Client: The target is a GrpB family protein from Bacillales: MDCLPADISRFVPAPHERKGTKRLIGGMTMQIDEPVHLEPYDESWRELYLSERERLLRSVGELTKAIEHFGSTSVPGMTAKPIIDILVGVEDPSAAADEIIRRLNGIGYEHLGEAGIPGRRYFRQRGLHDYNVHVVQYRGELWNNNLLLRDYLREHPEEAQRYSDMKEHILERDAQTLLSYSDQKHAFVSGLLERAAAWAGA

The starting minibinder is: QDEEEELEELLEEFYEWLRAYLEYNYPDNKLVEYFFDDFDKEFVYYIYKRLDAKEFETEEEFEEELEELLFEFFFDDGF

The two are predicted to dock like this:
Amino acid sequence: MDCLPADISRFVPAPHERKGTKRLIGGMTMQIDEPVHLEPYDESWRELYLSERERLLRSVGELTKAIEHFGSTSVPGMTAKPIIDILVGVEDPSAAADEIIRRLNGIGYEHLGEAGIPGRRYFRQRGLHDYNVHVVQYRGELWNNNLLLRDYLREHPEEAQRYSDMKEHILERDAQTLLSYSDQKHAFVSGLLERAAAWAGA
Amino acid sequence: QDEEEELEELLEEFYEWLRAYLEYNYPDNKLVEYFFDDFDKEFVYYIYKRLDAKEFETEEEFEEELEELLFEFFFDDGF
């Protein structure tokens, strides 16, 4: 049985096999009132990336092999949350982890570990503009796959549109559909990566 | 020093509770399985801090916040 601080334990439910129905996260009524906000592609996202890249270089540049814009905001024409995703490639994410964390903390980034994606150090900065930094091994699997997917989507607007439509469709569904969101998204992205790999090898 | 050890024990207890909660409520979700393959102390600490900073009147409110935090990060692969 879990043991939490007194204040939080007043309201923390124990995990019980006898609890009736599963709690649905973001039930239709709860999640529909606060939808995930996707924005049309905004040309300013590239300039926001370039500006933040300069800040990152001043902070962790000597520890870094390369820095890239990636994710949906890096693909012209794709709808996205207005959060700039940045891939920071280092030789060995484990070897200099404490120094990277300290330096990124020093410019306003909060470290969240792997946050569900093994092999990365994930950081967030929220303020006037929003940024996610993913520190990964340079030319490792995460580096290669994320950039391959980005490059593929940049060259195939119809695939970018299908992915945008799929995300919007999934986000409009009920809470049980939201609970399966990560599985549906993962399967779709896996298919995209297979097509991207075939494209790059051709 | 003693405070650091107490925090670490608390985080391990919260991690075990969180694992049991998610395995019970989402037994076939592969990202839940990935999340618990390795103990992610920094992420568990972040979740704990966000929950501890709020007051909840019901278990439902606590579970809603917990799952919103988790889904925010499970969906945040950049794409």

Consultant: Every structure and effect on binding discussed here comes from computation, not experiment.

Client: In the first trial, is the binder with Glu67Phe and Glu68Val expected to bind less well than the starting design, our reference?

Consultant: Yes, weaker binding is predicted. In the binder's fourth helix, Glu67 rests against target Ile25, while Glu68 only grazes the target. The variant has no reliable pose, so the cause is unclear.

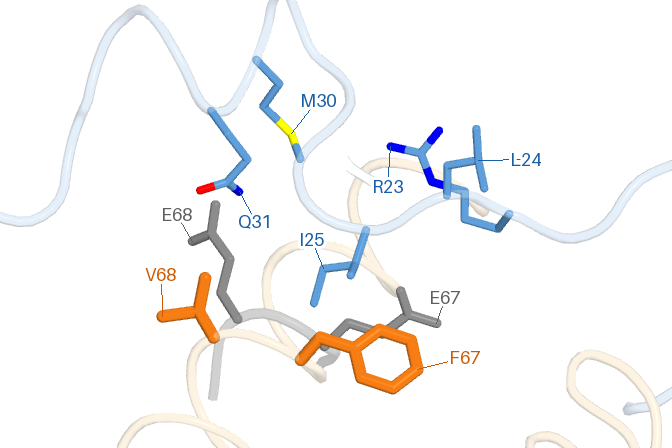
Glu67Phe and Glu68Val overlaid on the earlier pose near target Ile25 and Gln31, with old side chains gray, new ones orange and target residues blue. Dashes in these pictures mark polar contacts in a single prediction; the text counts only contacts that most of the models share.

Client: How would you classify Phe73Tyr with Asp76Pro?

Consultant: Strongly affinity-reducing, by prediction. Binder Phe73 nestles against target Leu112, Ala115, Tyr122 and Arg124. In the binder's tail, Asp76 hydrogen-bonds to target Arg120, Tyr122 and Asn132. Proline could disrupt that network, but the pose is uncertain, and either mutation may contribute.

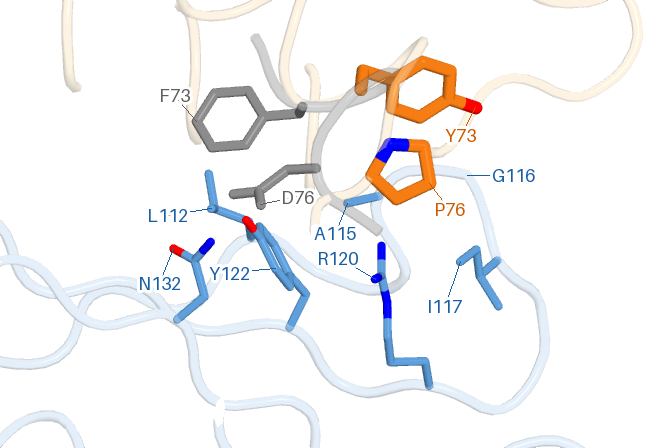
Asp76Pro and Phe73Tyr near target Leu112, Arg120, Tyr122 and Asn132.

Client: Any predicted binding benefit from Leu10Lys, Trp17Tyr and Gly78Pro?

Consultant: None; they are a predicted liability. Binder Leu10 has no lasting contact, Trp17 leans on target Val12 and Pro15, and binder Gly78 shares a backbone hydrogen bond with target Ser72. Rigid proline may not fit there, though the variant cannot be placed reliably.

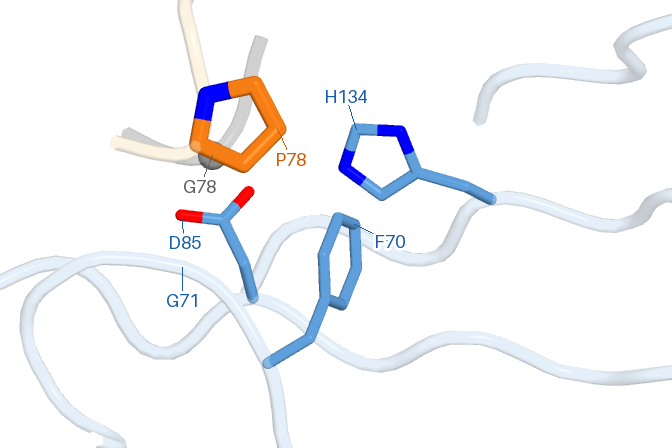
Gly78Pro near target Phe70, Gly71, Asp85 and His134.

Client: Is weaker binding expected from Glu64Trp with Gly78Glu?

Consultant: Yes, weaker binding is expected. Tryptophan cannot keep binder Glu64's salt bridge with target Arg23, and glutamate at 78 adds bulk and charge near target Asp85. Without a dependable pose, crowding or repulsion remains a guess.

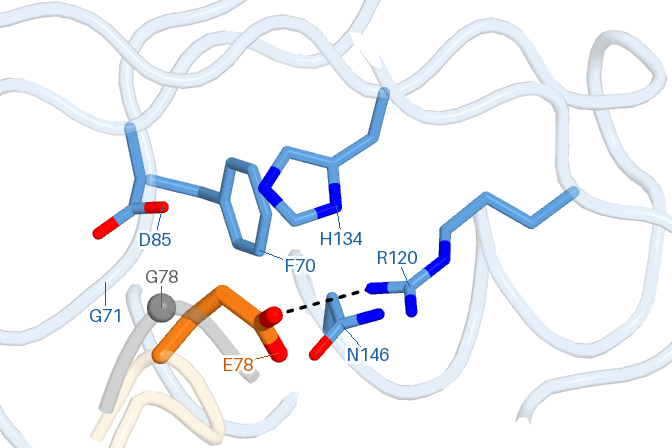
Gly78Glu near target Phe70, Asp85, Arg120 and His134.

Client: Is Glu13Trp with Phe43Tyr and Glu59Trp enhancing, reducing or neutral?

Consultant: It reduces predicted affinity. Neither binder glutamate holds a steady contact, while Phe43, in the third helix, lies against target Ala115. A hydroxyl may suit that nonpolar contact poorly, but no trustworthy pose shows what changes.

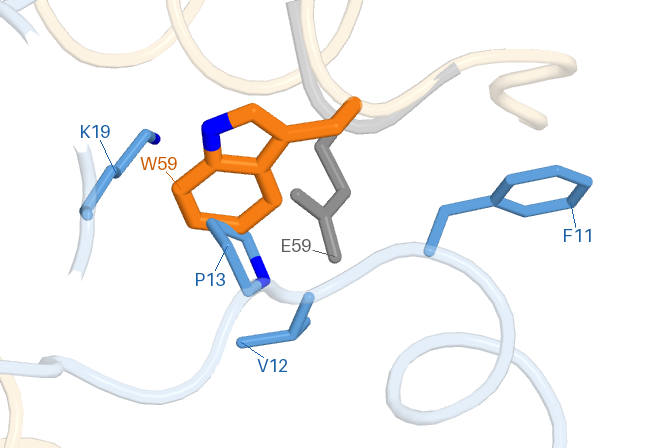
Glu59Trp overlaid on the earlier pose near target Phe11, Val12 and Pro13.

Client: Any benefit from Leu10Ile with Glu64Tyr?

Consultant: No predicted benefit or harm, so the reference stays. The binder shifts, with Ile10 gaining contact with target Arg10 and Phe11. Binder Tyr64 trades the bridge to target Arg23 for contact with Met30, and binder Glu59 pairs with target Arg18. Gains and losses appear to cancel.

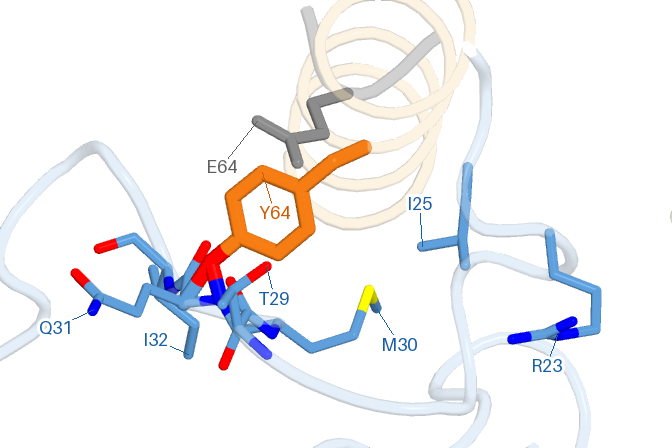
Glu64Tyr near target Arg23, Ile25 and Met30.

Client: Would weaker binding be expected from Glu60Tyr with Phe79Ser?

Consultant: Yes, far weaker binding is predicted. Binder Glu60 bridges to target Arg23, and the terminal Phe79 fills a pocket including target Phe70, Leu149, Leu153 and Tyr163. Small, polar serine probably leaves it empty, though no convincing pose emerges.

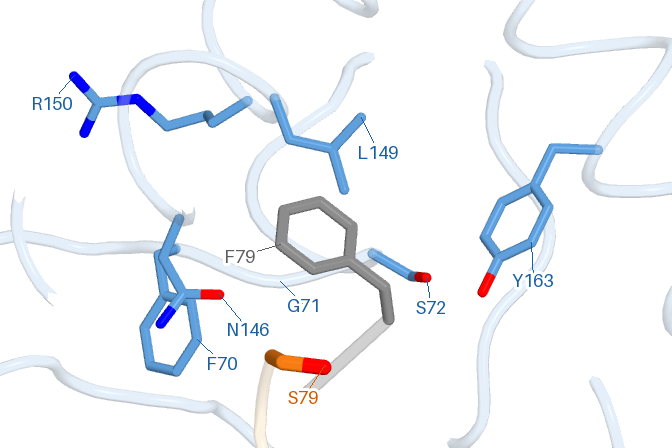
Phe79Ser overlaid on the earlier pose near target Phe70, Leu149 and Tyr163.

Client: How would you classify Ala20Asp with Glu64Gln?

Consultant: Affinity-enhancing, by prediction, and this becomes the reference. Binder Asp20, in the first helix, newly reaches target Pro15. Binder Gln64 gives up target Arg23 and only brushes Ile25 and Met30. Binder Tyr24 also gains contact with target Gly20 and Lys22, so the benefit may be partly indirect.

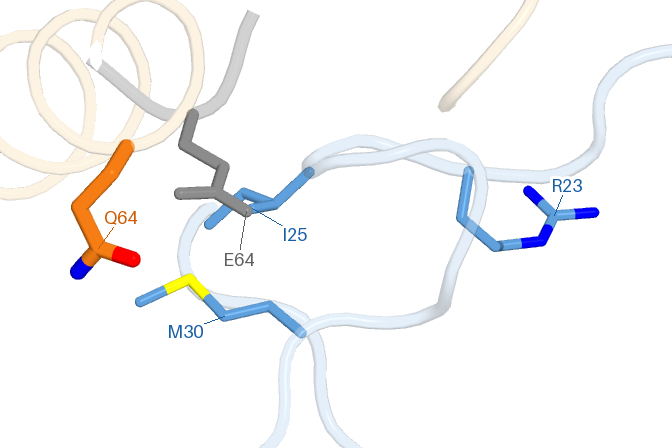
Glu64Gln near target Arg23, Ile25 and Met30.

Client: Any benefit from Arg50Lys, Phe73Val and Phe79Trp?

Consultant: Yes, a large predicted benefit, and all three join the reference. Binder Arg50 sits near the like-charged target Arg124, whereas Lys50 bridges to target Glu110. Binder Val73 keeps target Leu112 and Arg124 but loses Tyr122. Binder Trp79 extends the pocket contacts to target Ser72 and Val75 and hydrogen-bonds to Asn146. Better charge pairing and a fuller pocket plausibly help, but the pose shifts and no mutation is isolated.

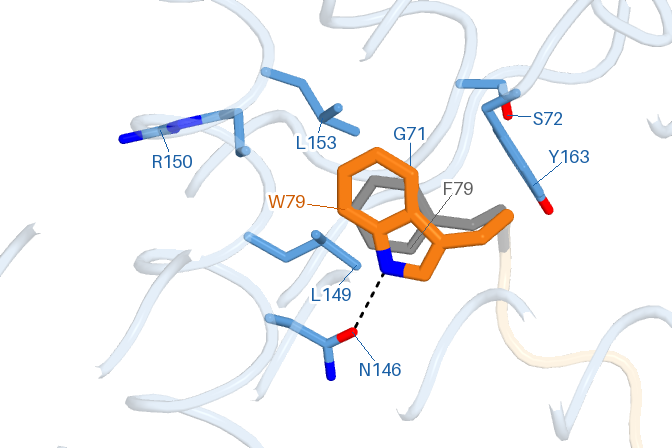
Phe79Trp near target Ser72, Asn146, Leu149 and Tyr163.

Client: Is the variant with Leu10Lys, Asp52Tyr and Glu68Tyr expected to bind less well than the reference?

Consultant: Yes, weaker binding is expected. Binder Lys10 loses leucine's contact with target Asp7. Binder Tyr52 trades a bridge to target Arg10 for contact with Ile8, and binder Tyr68 trades a hydrogen bond to target Asp33 for contact with Ile32. In the shifted pose, the new packing may not repay the lost polar bonds.

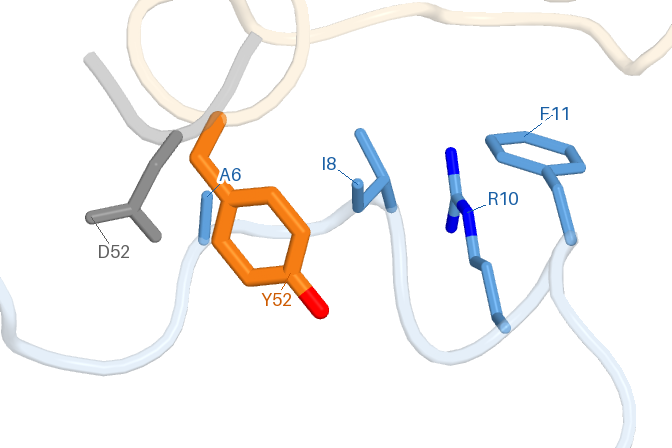
Asp52Tyr near target Ile8, Arg10 and Phe11.

Client: Is Glu3Pro with Asp77Glu enhancing, reducing or neutral?

Consultant: It enhances predicted affinity, and both join the reference. Binder position 3 has no stable contact either way. Binder Asp77 bridges to target Lys185, while the longer Glu77 lies against target Ile117 and His186, hydrogen-bonding to the histidine. Binder Phe75 gains the same partners, which may outweigh some lost backbone bonds at binder Trp79.

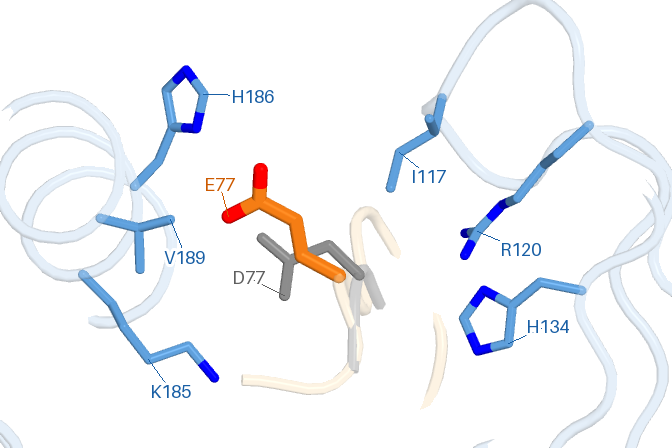
Asp77Glu near target Ile117, Lys185 and His186.

Client: Any benefit from Glu63Arg with Glu67Ala?

Consultant: None; predicted binding weakens. Binder Glu63 skims the target and Glu67 rests on target Met30, but neither replacement holds a contact. The binder shifts and its Asn29 loses a hydrogen bond to target Leu179, which may add to the cost.

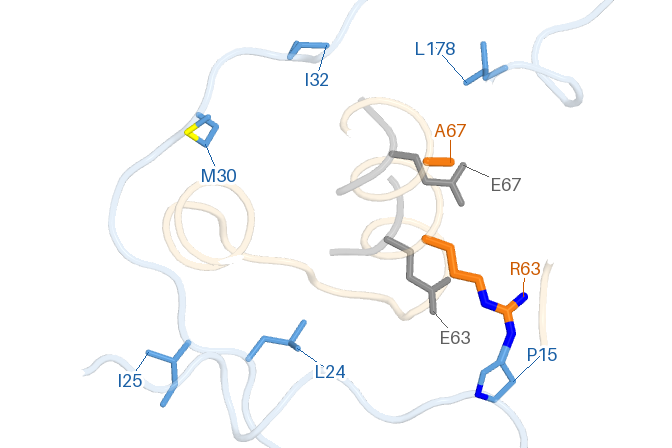
Glu63Arg and Glu67Ala near target Leu24, Ile25 and Met30.

Client: Would weaker binding be expected from Asn29Phe, Glu55Tyr and Glu68Lys?

Consultant: Yes, much weaker binding is predicted. Phenylalanine cannot make the bond from binder loop residue Asn29 to target Leu179's backbone, and binder Tyr55 hardly reaches target Arg10. Binder Lys68 gains a bridge to target Glu34, apparently too little as the pose moves and binder Leu31 leaves target Ser182.

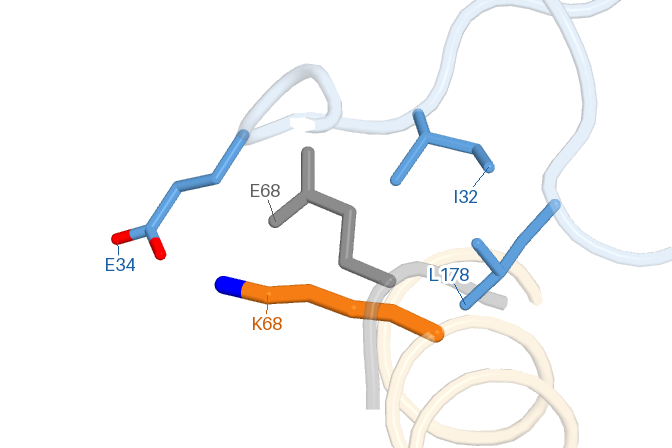
Glu68Lys near target Ile32, Glu34 and Leu178.

Client: How would you classify Tyr34Gln with Glu72Lys?

Consultant: Affinity-reducing, as modelled. Binder Gln34 keeps little of tyrosine's contact with target Gly116. Reversing the charge at binder position 72 breaks its bridge to target Arg124, and the new bond to target Glu34's backbone seems a poor substitute.

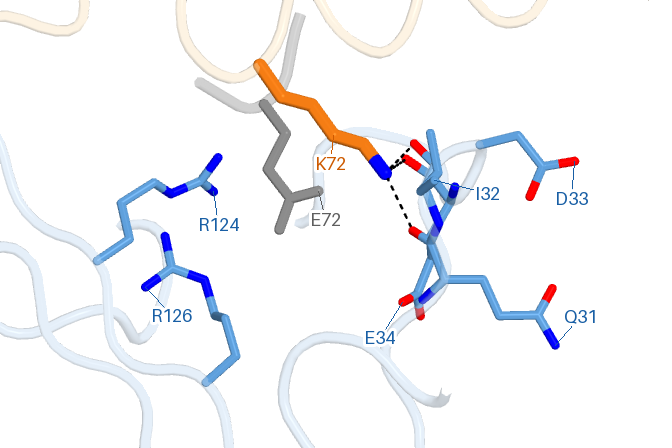
Glu72Lys near target Glu34, Arg124 and Arg126.

Client: Any benefit from Tyr21Leu, Tyr24Asp and Glu59Gln?

Consultant: None; they are a predicted liability. Binder Leu21 and Gln59 newly reach target Leu24 and Phe11 respectively, while binder position 24 stays marginal. Contacts with target Leu112, Leu179 and Ser182 are lost elsewhere, which may outweigh those gains.

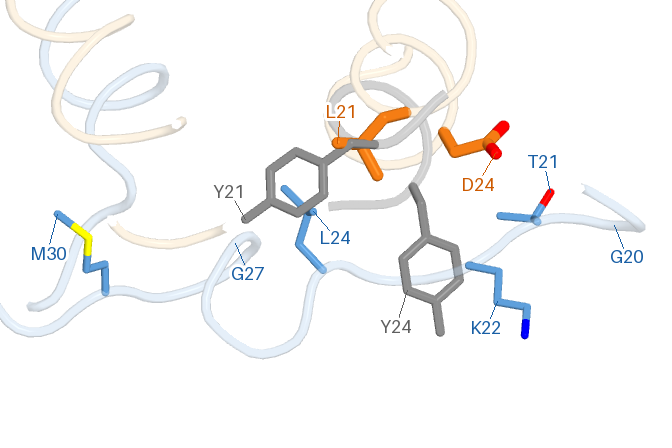
Tyr24Asp and Tyr21Leu near target Thr21, Lys22 and Leu24.

Client: Is weaker binding expected from Phe43Tyr, Glu57Arg and Glu59Tyr?

Consultant: Yes, far weaker binding is expected. Binder Tyr43 keeps target Ala115 but loses Leu112, while binder positions 57 and 59 offer little contact before or after. The pose shifts, again dropping contacts with target Leu179 and Ser182, a possible part of the penalty.

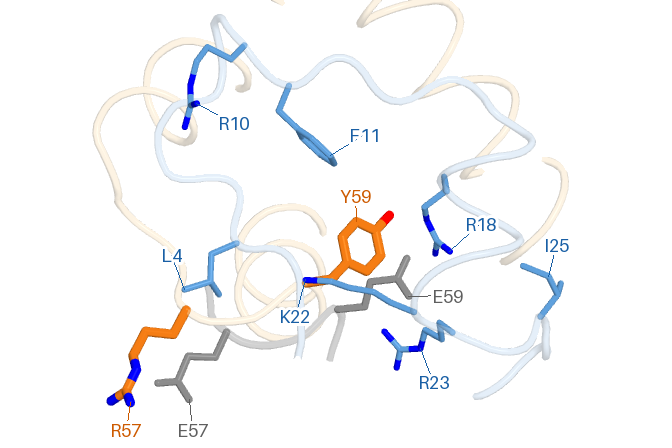
Glu59Tyr and Glu57Arg near target Arg10, Phe11 and Arg18.

Client: Is Glu13Gln with Glu77Gly enhancing, reducing or neutral?

Consultant: It reduces computed affinity. Binder Gln13 gains only a glancing contact with target Val12. Without a side chain, binder Gly77 loses the packing on target Ile117 and the hydrogen bond to His186, a plausible cost, though neither mutation is tried alone.

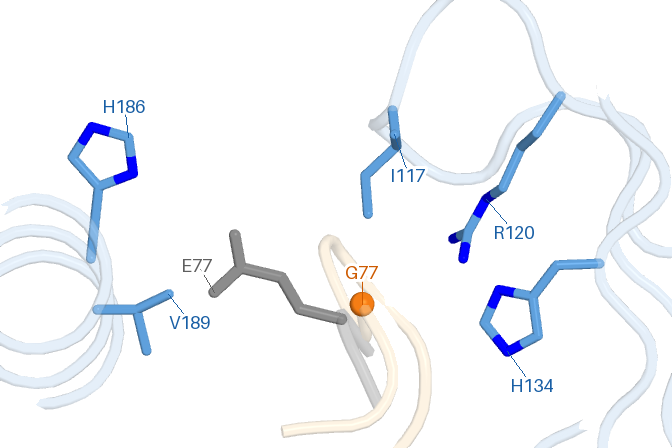
Glu77Gly near target Ile117, Arg120 and His186.

Client: Any benefit from Asn29Leu with Glu77Tyr?

Consultant: None; predicted binding falls. Binder Tyr77 keeps glutamate's partners, including the hydrogen bond. Binder Leu29 settles against target Leu179, Ser180 and Asp183 but loses asparagine's bond to the backbone. That loss, or the shifted pose, may explain the result.

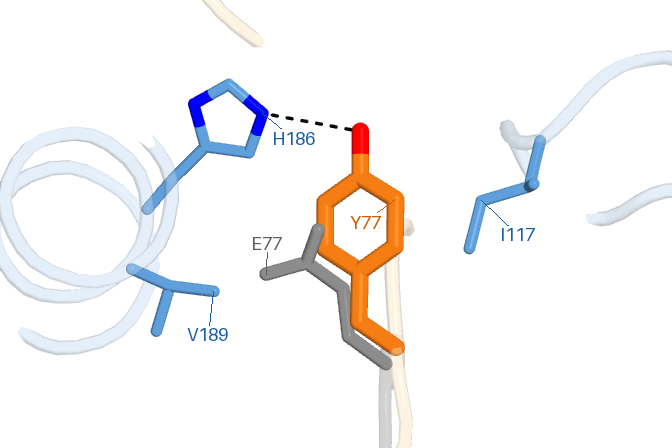
Glu77Tyr near target Ile117, His186 and Val189.

Client: Which design is best overall?

Consultant: The one carrying Glu3Pro, Ala20Asp, Arg50Lys, Glu64Gln, Phe73Val, Asp77Glu and Phe79Trp, predicted to bind far better than the start: QDPEEELEELLEEFYEWLRDYLEYNYPDNKLVEYFFDDFDKEFVYYIYKKLDAKEFETEEEFEQELEELLFEVFFDEGW

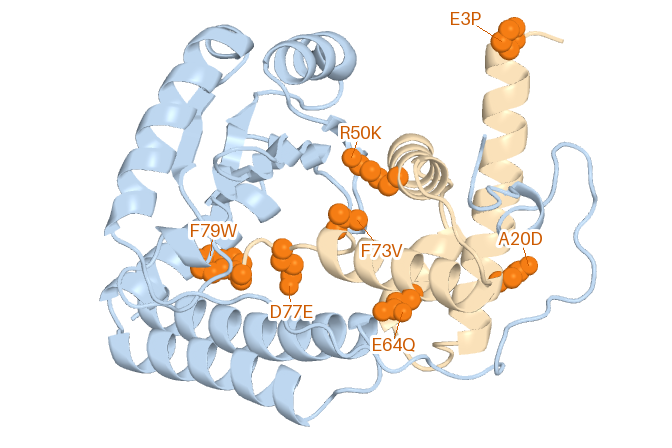
The final complex, with the target pale blue, the binder pale orange and side chains that differ from the start as orange spheres.

Client: What does this target want from a binder?

Consultant: The predictions favor a closely fitted tail. That means a large aromatic at binder position 79, here tryptophan, for the pocket around target Phe70 and Leu149, and glycine at 78 beside target Ser72. It also means glutamate at 77 to reach target His186, and aspartate at 76 for target Tyr122 and Asn132.

Elsewhere they favor binder Lys50 opposite target Glu110, binder Glu72 opposite target Arg124, nonpolar binder Phe43 and Val73 against target Leu112, and binder Asn29 bonded to target Leu179's backbone.

They disfavor proline in the tail, shrinking binder residues 77 or 79, reversing the charge at 72, and hydrophobic replacements at 29. Because every trial combines mutations, each of these preferences remains an inference.